Shaping a nanobody against a DUF2829 protein

The surface this nanobody covers belongs to a DUF2829 domain-containing protein from Eubacteriales. It is built from helices and loops, and offers a mixture of nonpolar side chains, exposed backbone and charged groups. All structures and outcomes described here are predictions from a structural model, plausible but untested by experiment.

The target sequence is: MQQVLIIPVLLEERRMRPYSTYLSYKNIEQRMIHMTFEQILPELKAGKKVIRNGWSGAELYVKLVGEGQHDGEKLNPYFLINVSGEGYTVFSPTVCDILADDWKIIE

The starting nanobody sequence is: QVKLEESGGGLVQAGRSLRLSCAASEHLSNNYNVGWFRQAPGKERESVAVIGAGGSYISYADSVKGRFTISRDNAKKTLYLQMNSLKPEDTAVYYCAAKKPGSPSGISWGQGTQVTVSS

Predicted starting complex, target first:
């Protein structure tokens, strides 16, 4: 199970280095990437997707949808959450979400 | 660029405790994700414990859960690792690490402190 999860894309990115060295380096950085909501909010505004590390599995990501229109009426910006098996729904962060420091960026 | 300096390593008997300290040149809380990593001879550097900038996210390697505790003192600009019930397999160079979340800069590392656990 474990080594099968190491995808070919990682091998291509590391043509000049051993695969295990590249993966170890990347895992170290991933453990250090968690952020507060304040820190990920500019990234959401830039079109990035984010997730909380503490979410247990159905949540795939949150994104910001900028200003738009619906039936000719202005639609103000809002967050969407993509939930596995359910699709998108509006995401309204709780106080706990806003105060959390386990956010991370998904690209 | 934050500077990090580890201290508190040494030779200790198995079953005993040791506390590592990491002095930082800047305040850690709300600025840096910080952590302890270790590297034994012939092995790759591995994560031991990490605490997020906000203080709510804390993660431990499975091999140290229940024995090691990471903490920080923002006023003293210091990160700690309390290591209890030490085992010979905990022998390694221990590194303090800090990363500003969202920054393109890489991880800042200390120079390391040797911990040797004898039988």
């Amino acid at each position: 199970m474990q080594q099968v999860l190491i995808i070919p894309v990682l091998l291509e990115e590391r043509r000049m280095r051993p695969y295990s060295t590249y993966l170890s380096y990347k895992n170290i950085e991933q453990r250090m990437i968690h952020m507060t909501f304040e820190q990920i909010l500019p990234e959401l505004k830039a079109g990035k997707k984010v997730i909380r590390n503490g979410w247990s599995g159905a949540e795939l990501y949150v994104k910001l949808v900028g200003e738009g229109q619906h039936d000719g009426e202005k639609l103000n910006p809002y967050f969407l959450i993509n939930v596995s098996g359910e699709g998108y729904t509006v995401f309204s962060p709780t106080v706990c979400d806003i105060l959390a420091d386990d956010w991370k960026i998904i690209e | 660029q934050v500077k990090l300096e580890e201290s508190g390593g040494g030779l200790v008997q198995a079953g005993r405790s040791l506390r590592l300290s990491c002095a930082a040149s800047e305040h850690l809380s709300n600025n840096y994700n910080v952590g302890w990593f270790r590297q034994a001879p012939g092995k790759e550097r591995e994560s031991v414990a990490v605490i997020g900038a906000g203080g709510s996210y804390i993660s431990y390697a499975d091999s140290v859960k229940g024995r090691f505790t990471i903490s920080r003192d923002n006023a003293k600009k210091t990160l700690y690792l309390q290591m209890n019930s030490l085992k010979p397999e905990d022998t390694a160079v221990y590194y303090c690490a800090a990363k500003k979340p969202g920054s393109p800069s890489g991880i800042s590392w200390g120079q390391g402190t040797q911990v040797t656990v004898s039988s």

Residues are numbered sequentially along each chain, without an antibody numbering scheme. Initially, the binder's framework residues Phe37, Arg45 and Trp109 rest on target Ile28. Among its binding loops, CDR1 hydrogen-bonds through Asn33 to the backbone of target Met32 and His34, CDR2 meets target Asp101, and CDR3 covers target Met32 and Met35. Each trial changes binder residues in the reference, the best design so far.

In trial 1, the Gly35Trp/Gly55Asn variant is predicted to associate far less readily than the reference. Binder Gly35 only grazes target Met32, while the Gly55 backbone hydrogen-bonds to target Asp101. Larger residues may crowd the interface or distort the loop, but the variant cannot be placed reliably, so the cause remains open.

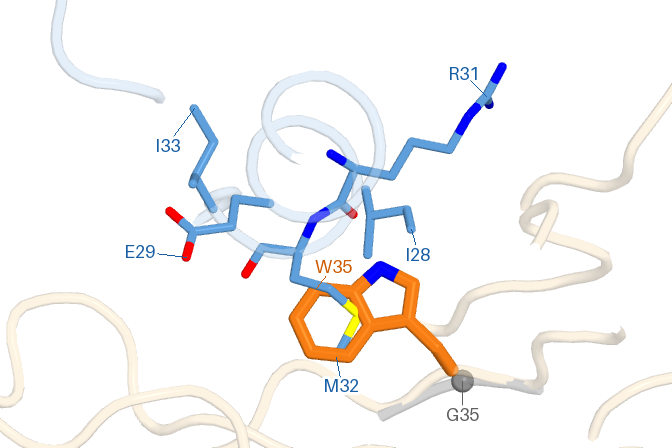
Gly35Trp laid onto the reference pose near target Ile28 and Met32, with the old side chain gray, the new one orange and target residues blue. Here and below, any dashes link polar atoms that lie close in one sampled model; the description keeps to bonds found in a majority of the models.

Trial 2 makes Gly54Ser/Lys99Thr, and modelled binding moves sharply downward. In the reference, Gly54 lies at the edge of target Thr36 and Asp101, and Lys99 rests against target Met32. Threonine may lack the reach of lysine's long carbon chain, although no dependable pose emerges to show this.

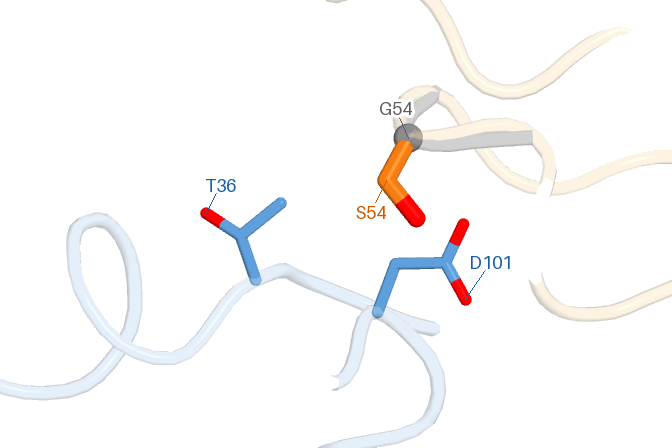
Gly54Ser laid onto the reference pose beside target Thr36 and Asp101.

In trial 3, Gly52Phe/Ser56Gly reduces predicted affinity. Binder Gly52 sits just within reach of target Asp101, to which the Ser56 backbone hydrogen-bonds. The variant's placement is uncertain. A bulky ring could obstruct this loop, or a new glycine could loosen it.

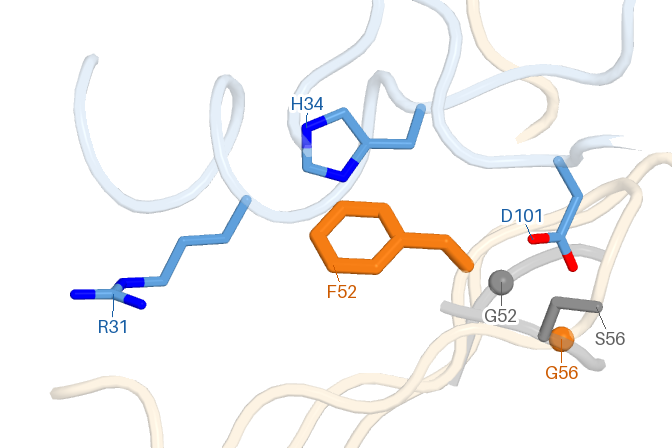
Gly52Phe/Ser56Gly laid onto the reference pose near target Arg31, His34 and Asp101.

Introducing Ala53Gln/Gly102Gln in trial 4 is expected to raise binding. Previously, Ala53 has no lasting contact and Gly102 merely brushes target Met35. Now Gln53 lies against target Thr36, Gln102 lies against target Met35 and Gln39, and both hydrogen-bond to that Gln39. Glutamine plausibly suits these sites because it spans a gap and ends in an amide that can donate and accept hydrogen bonds. Both changes are carried forward.

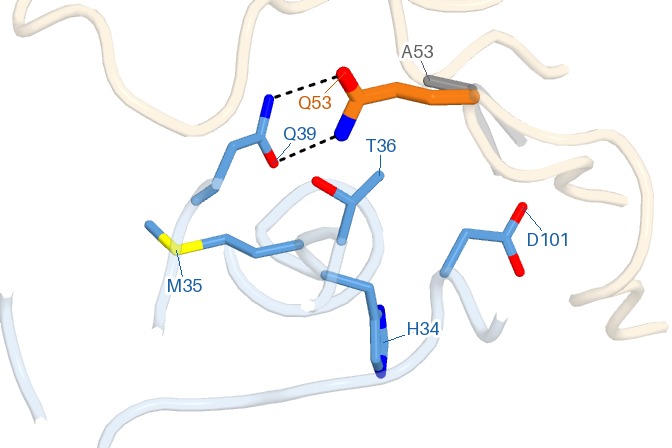
Ala53Gln near target Thr36 and Gln39, with the old binder laid onto the new pose.

After Ala98Ile/Gln102Ser in trial 5, the modelled interface is much less stable. Binder position 98 hardly meets target Met32 with either side chain. Ser102 gives up glutamine's contacts with target Met35 and Gln39, and its backbone instead bonds to target Lys48 in a different pose. Either change could underlie the rearrangement.

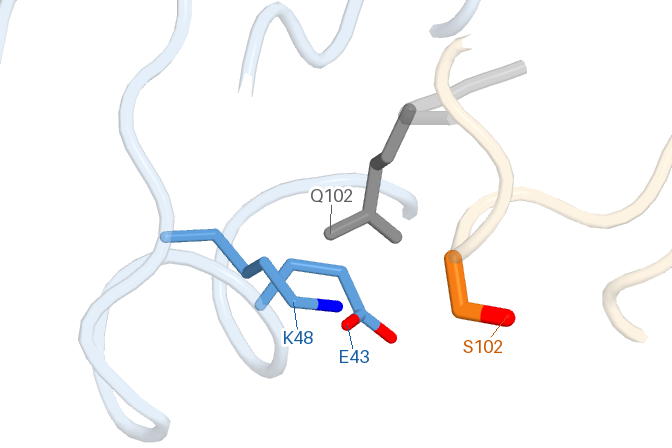
Gln102Ser near target Glu43 and Lys48, with the old binder laid onto the new pose.

In trial 6, the Gly54Arg/Tyr57Ile variant is predicted to associate more readily than the reference. Arg54 keeps the backbone hydrogen bond to target Asp101 and adds packing against that residue and target Thr36. Ile57 loses tyrosine's contacts with target His34, Asp101 and Asp102, but neighboring Ile58 settles onto target His34 and Asp102 and forms a backbone hydrogen bond to target Asn53. The loop seems to redistribute its contacts profitably, and both changes are kept.

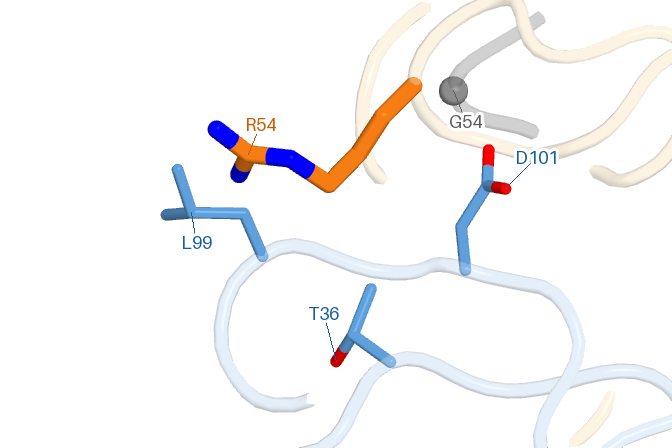
Gly54Arg beside target Thr36, Leu99 and Asp101.

With Gln53Ala/Lys99Phe in trial 7, computed binding falls steeply. The changes remove the amide that bonds to target Gln39 and the target His34 backbone, along with a lysine that touches target Met32 and forms a salt bridge with target Glu29. Neither replacement can supply those polar interactions, and the variant has no trustworthy pose.

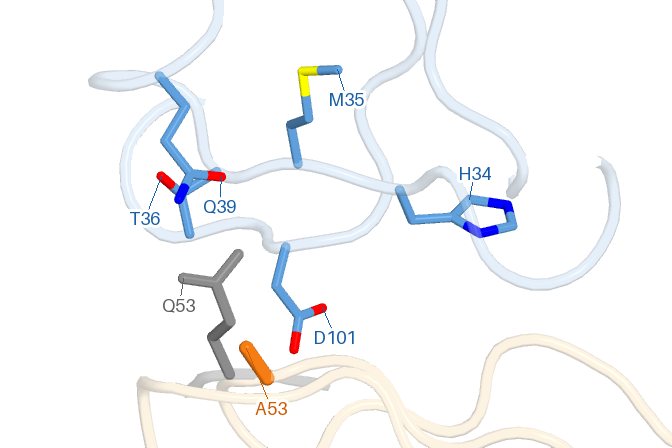
Gln53Ala beside target His34, Gln39 and Asp101.

In trial 8, Gln53Thr/Arg54Lys reduces predicted affinity. Lys54 reproduces arginine's contacts with target Thr36 and Asp101. Thr53 retains the backbone bond to target Asp101 but loses the bonds to target His34 and Gln39. The shorter side chain at position 53 is therefore the likelier cause, though it is not tested alone.

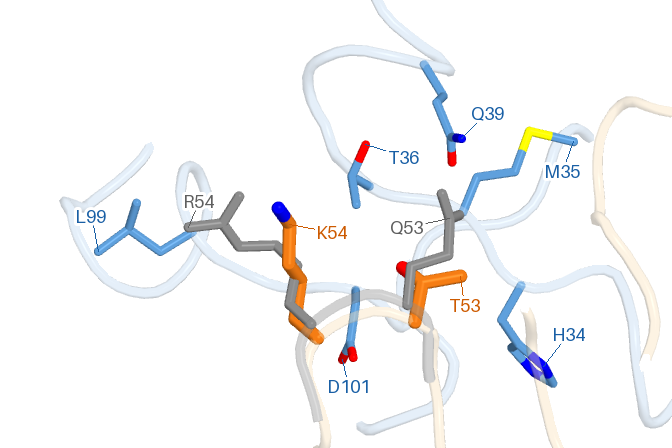
Gln53Thr/Arg54Lys beside target His34, Thr36, Gln39 and Asp101.

Introducing Arg54Tyr/Pro101Tyr in trial 9 is expected to lower binding. Tyr54 preserves arginine's contacts and also reaches target Leu99. However, where binder Pro101 fits along target Ile33, His34 and Met35, Tyr101 meets target Met35 and Gln39, and binder Gln102 stops packing against that pair. The ring may be displacing its neighbor.

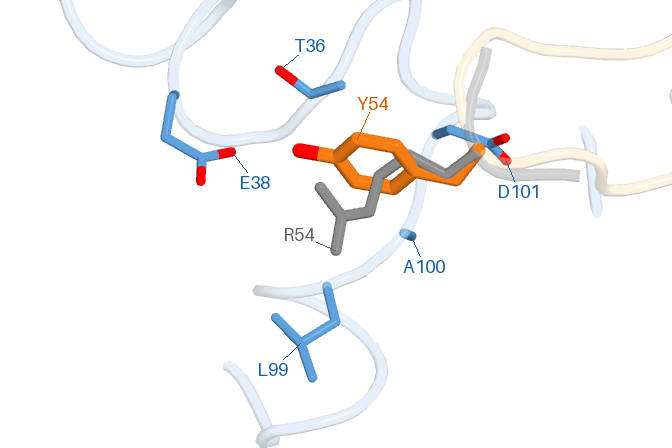
Arg54Tyr beside target Thr36, Glu38, Leu99 and Asp101.

After Gly52His/Ser56Asn in trial 10, the computed interface is far less stable. His52 presses against target Met35, while Asn56 loses serine's backbone and side-chain hydrogen bonds to target Asp101. The binder shifts, and despite new contacts elsewhere, its Asn33 and Gln53 both release the target His34 backbone. Together with trial 3, this suggests that the loop needs a small residue at 52, serine at 56, or both.

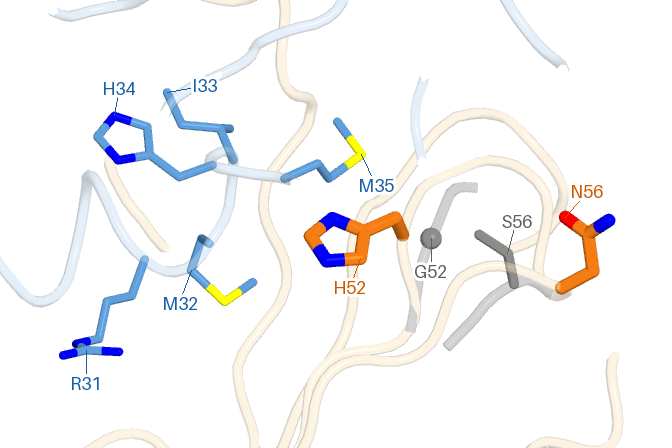
Gly52His/Ser56Asn near target His34 and Met35, with the old binder laid onto the new pose.

In trial 11, the Gln53Ser/Gln102Gly variant is predicted to associate less readily than the reference. Ser53 keeps only its backbone bond to target Asp101, and Gly102 scarcely reaches target Met35. Neither bonds to target Gln39. This roughly reverses trial 4 and supports the inference that side-chain reach matters here.

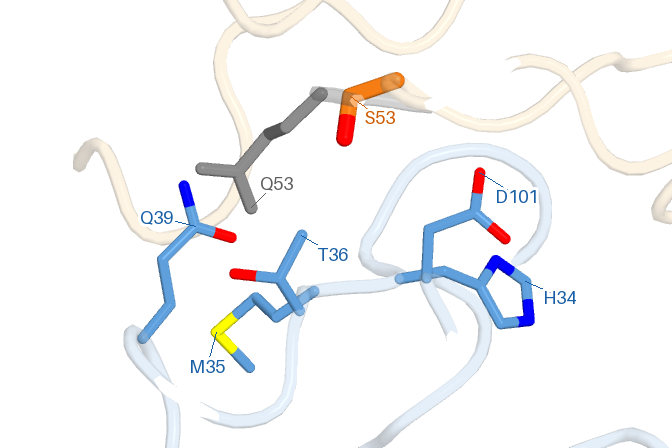
Gln53Ser beside target His34, Thr36 and Gln39.

Trial 12 makes Ile58Leu/Pro101Met, and modelled binding stays about level. Leu58 covers target His34 and Asp102 as isoleucine does, though without the backbone bond to target Asn53. Of proline's partners, Met101 retains only target Ile33. New packing by binder Gln53 and Arg54 may offset the losses. Neither change is adopted.

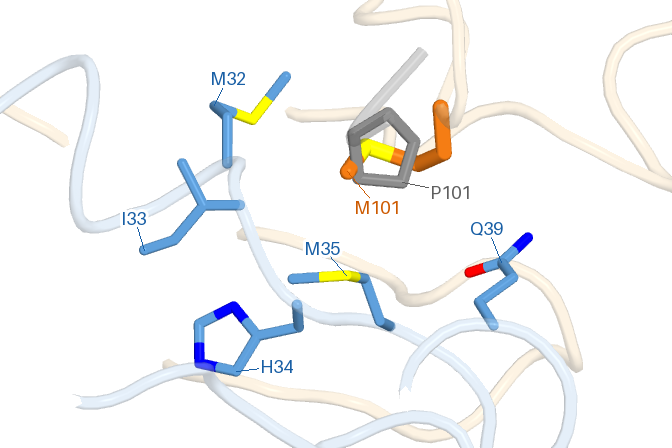
Pro101Met beside target Ile33, His34 and Met35.

In trial 13, Ile58Ala/Gly106Ser reduces predicted affinity. Ala58 loses the contacts with target His34, Asn53 and Asp102, the pose shifts, and binder Ser56 loses its backbone bond to target Asp101. Position 106 is marginal to the interface before and after, so the missing nonpolar bulk at 58 is the more plausible explanation.

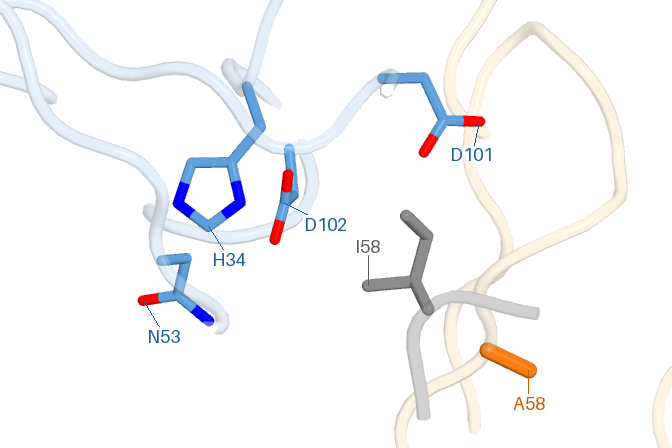
Ile58Ala beside target His34, Asn53 and Asp102.

Introducing Ile58Leu/Ser59Tyr in trial 14 is expected to raise binding. This time Leu58 preserves all of isoleucine's contacts. Tyr59 lies against target Arg31, which serine hardly reaches, and an aromatic face is generally a good partner for arginine's flat, charged end. In the framework, Ser47 gains a hydrogen bond to target Arg31 and Glu44 gains one to target Thr21. The salt bridge from Lys99 to target Glu29 disappears, suggesting that it is dispensable. Both changes enter the reference.

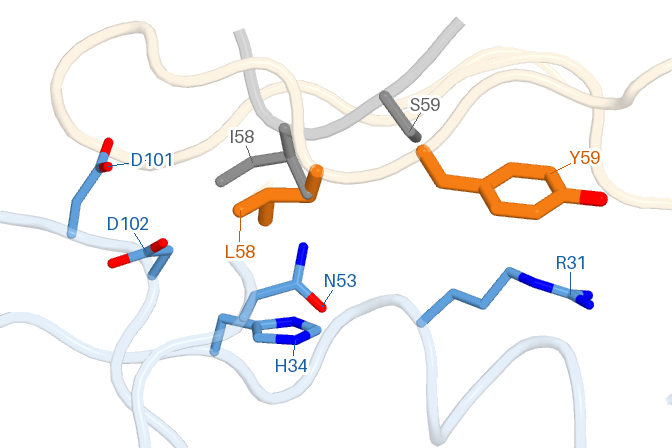
Ile58Leu/Ser59Tyr beside target Arg31, His34, Asn53 and Asp102.

After Ala97Gly/Gly106Lys in trial 15, the modelled interface is about as stable as before. Binder positions 97 and 107 lose their packing against target Met32, and position 106 makes no consistent contact as either glycine or lysine. The contacts do not explain why the lost packing costs so little. The reference is unchanged.

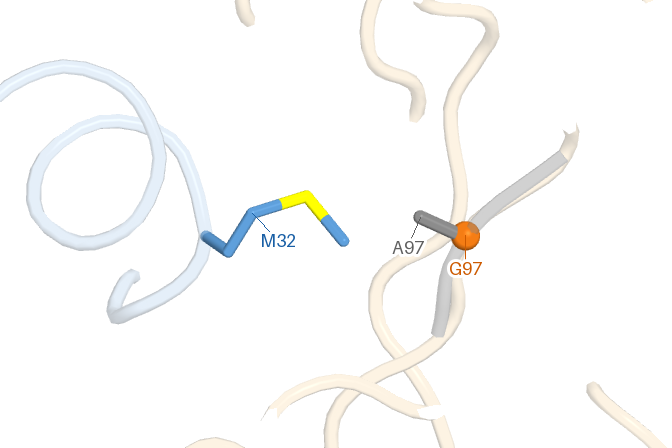
Ala97Gly beside target Met32.

In trial 16, the Asn33Ala/Tyr59Asn variant is predicted to associate far less readily than the reference. Ala33 still touches target Met32, but its methyl group cannot hydrogen-bond to the target backbone. Asn59 largely withdraws from target Arg31, as binder Ser47 loses its hydrogen bond and Val50 its packing there. Losses at both sites probably contribute.

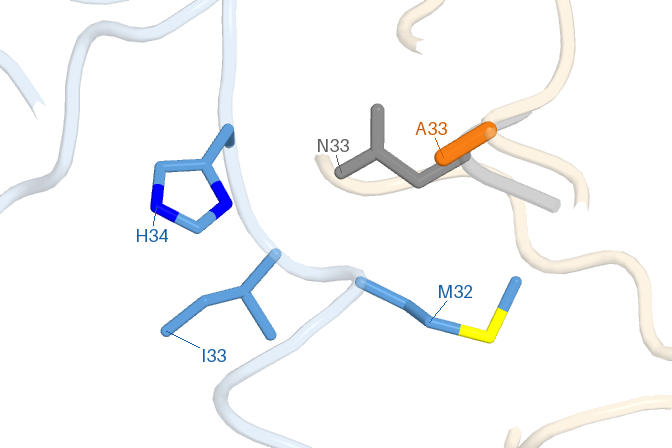
Asn33Ala beside target Met32, Ile33 and His34.

With Asn33His/Gln102Thr in trial 17, computed binding drops sharply. His33 rests against target Met32 and His34 but trades asparagine's bonds to their backbone for one to the backbone of target Arg31. Thr102 keeps contact with target Gln39 and loses target Met35, while binder Ser47 lets go of target Arg31. Histidine may have an unsuitable geometry for asparagine's role, although the threonine could share the blame.

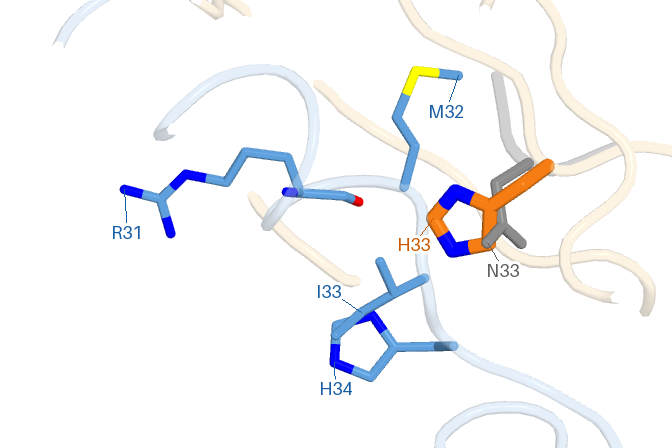
Asn33His beside target Arg31, Met32 and His34.

The best design overall is that of trial 14, which carries Ala53Gln/Gly54Arg/Tyr57Ile/Ile58Leu/Ser59Tyr/Gly102Gln. It is predicted to bind far better than the starting nanobody, and its interface is modelled with confidence.

Its sequence is: QVKLEESGGGLVQAGRSLRLSCAASEHLSNNYNVGWFRQAPGKERESVAVIGQRGSILYYADSVKGRFTISRDNAKKTLYLQMNSLKPEDTAVYYCAAKKPQSPSGISWGQGTQVTVSS

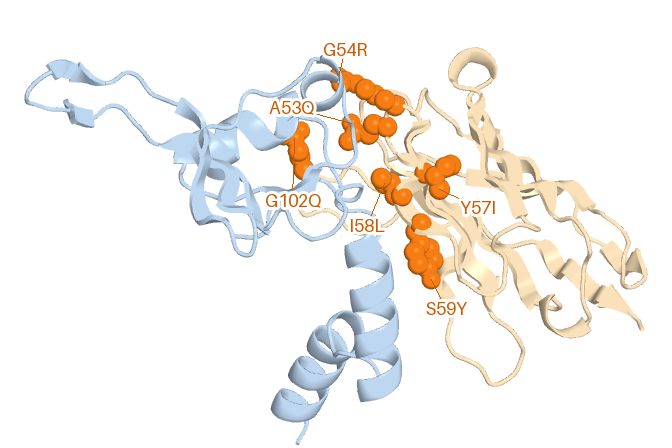
The final complex, with the target pale blue, the binder pale orange and side chains that differ from the start as orange spheres.

The predictions favor a binder that covers target Ile28 and Met32 with nonpolar surface, including Phe37, Ile107 and Trp109, and uses the short amide of Asn33 to bond to the nearby target backbone. They favor the longer amide of glutamine at binder positions 53 and 102, within reach of target Gln39, and a CDR2 backbone that holds target Asp101 with help from the Ser56 hydroxyl. A long side chain suits position 54, where arginine lies along target Thr36 and, in the final model, pairs with target Glu38. Leucine or isoleucine at 58 suits target His34 and Asp102, and tyrosine at 59 suits target Arg31.

Because the changes come in pairs, these preferences for single positions remain inferences. With that limit, the predictions disfavor designs that put bulky residues at binder positions 35 or 52, place tyrosine at 101, replace Asn33, Ser56 or Lys99, or shorten the side chains at 53, 58 and 102.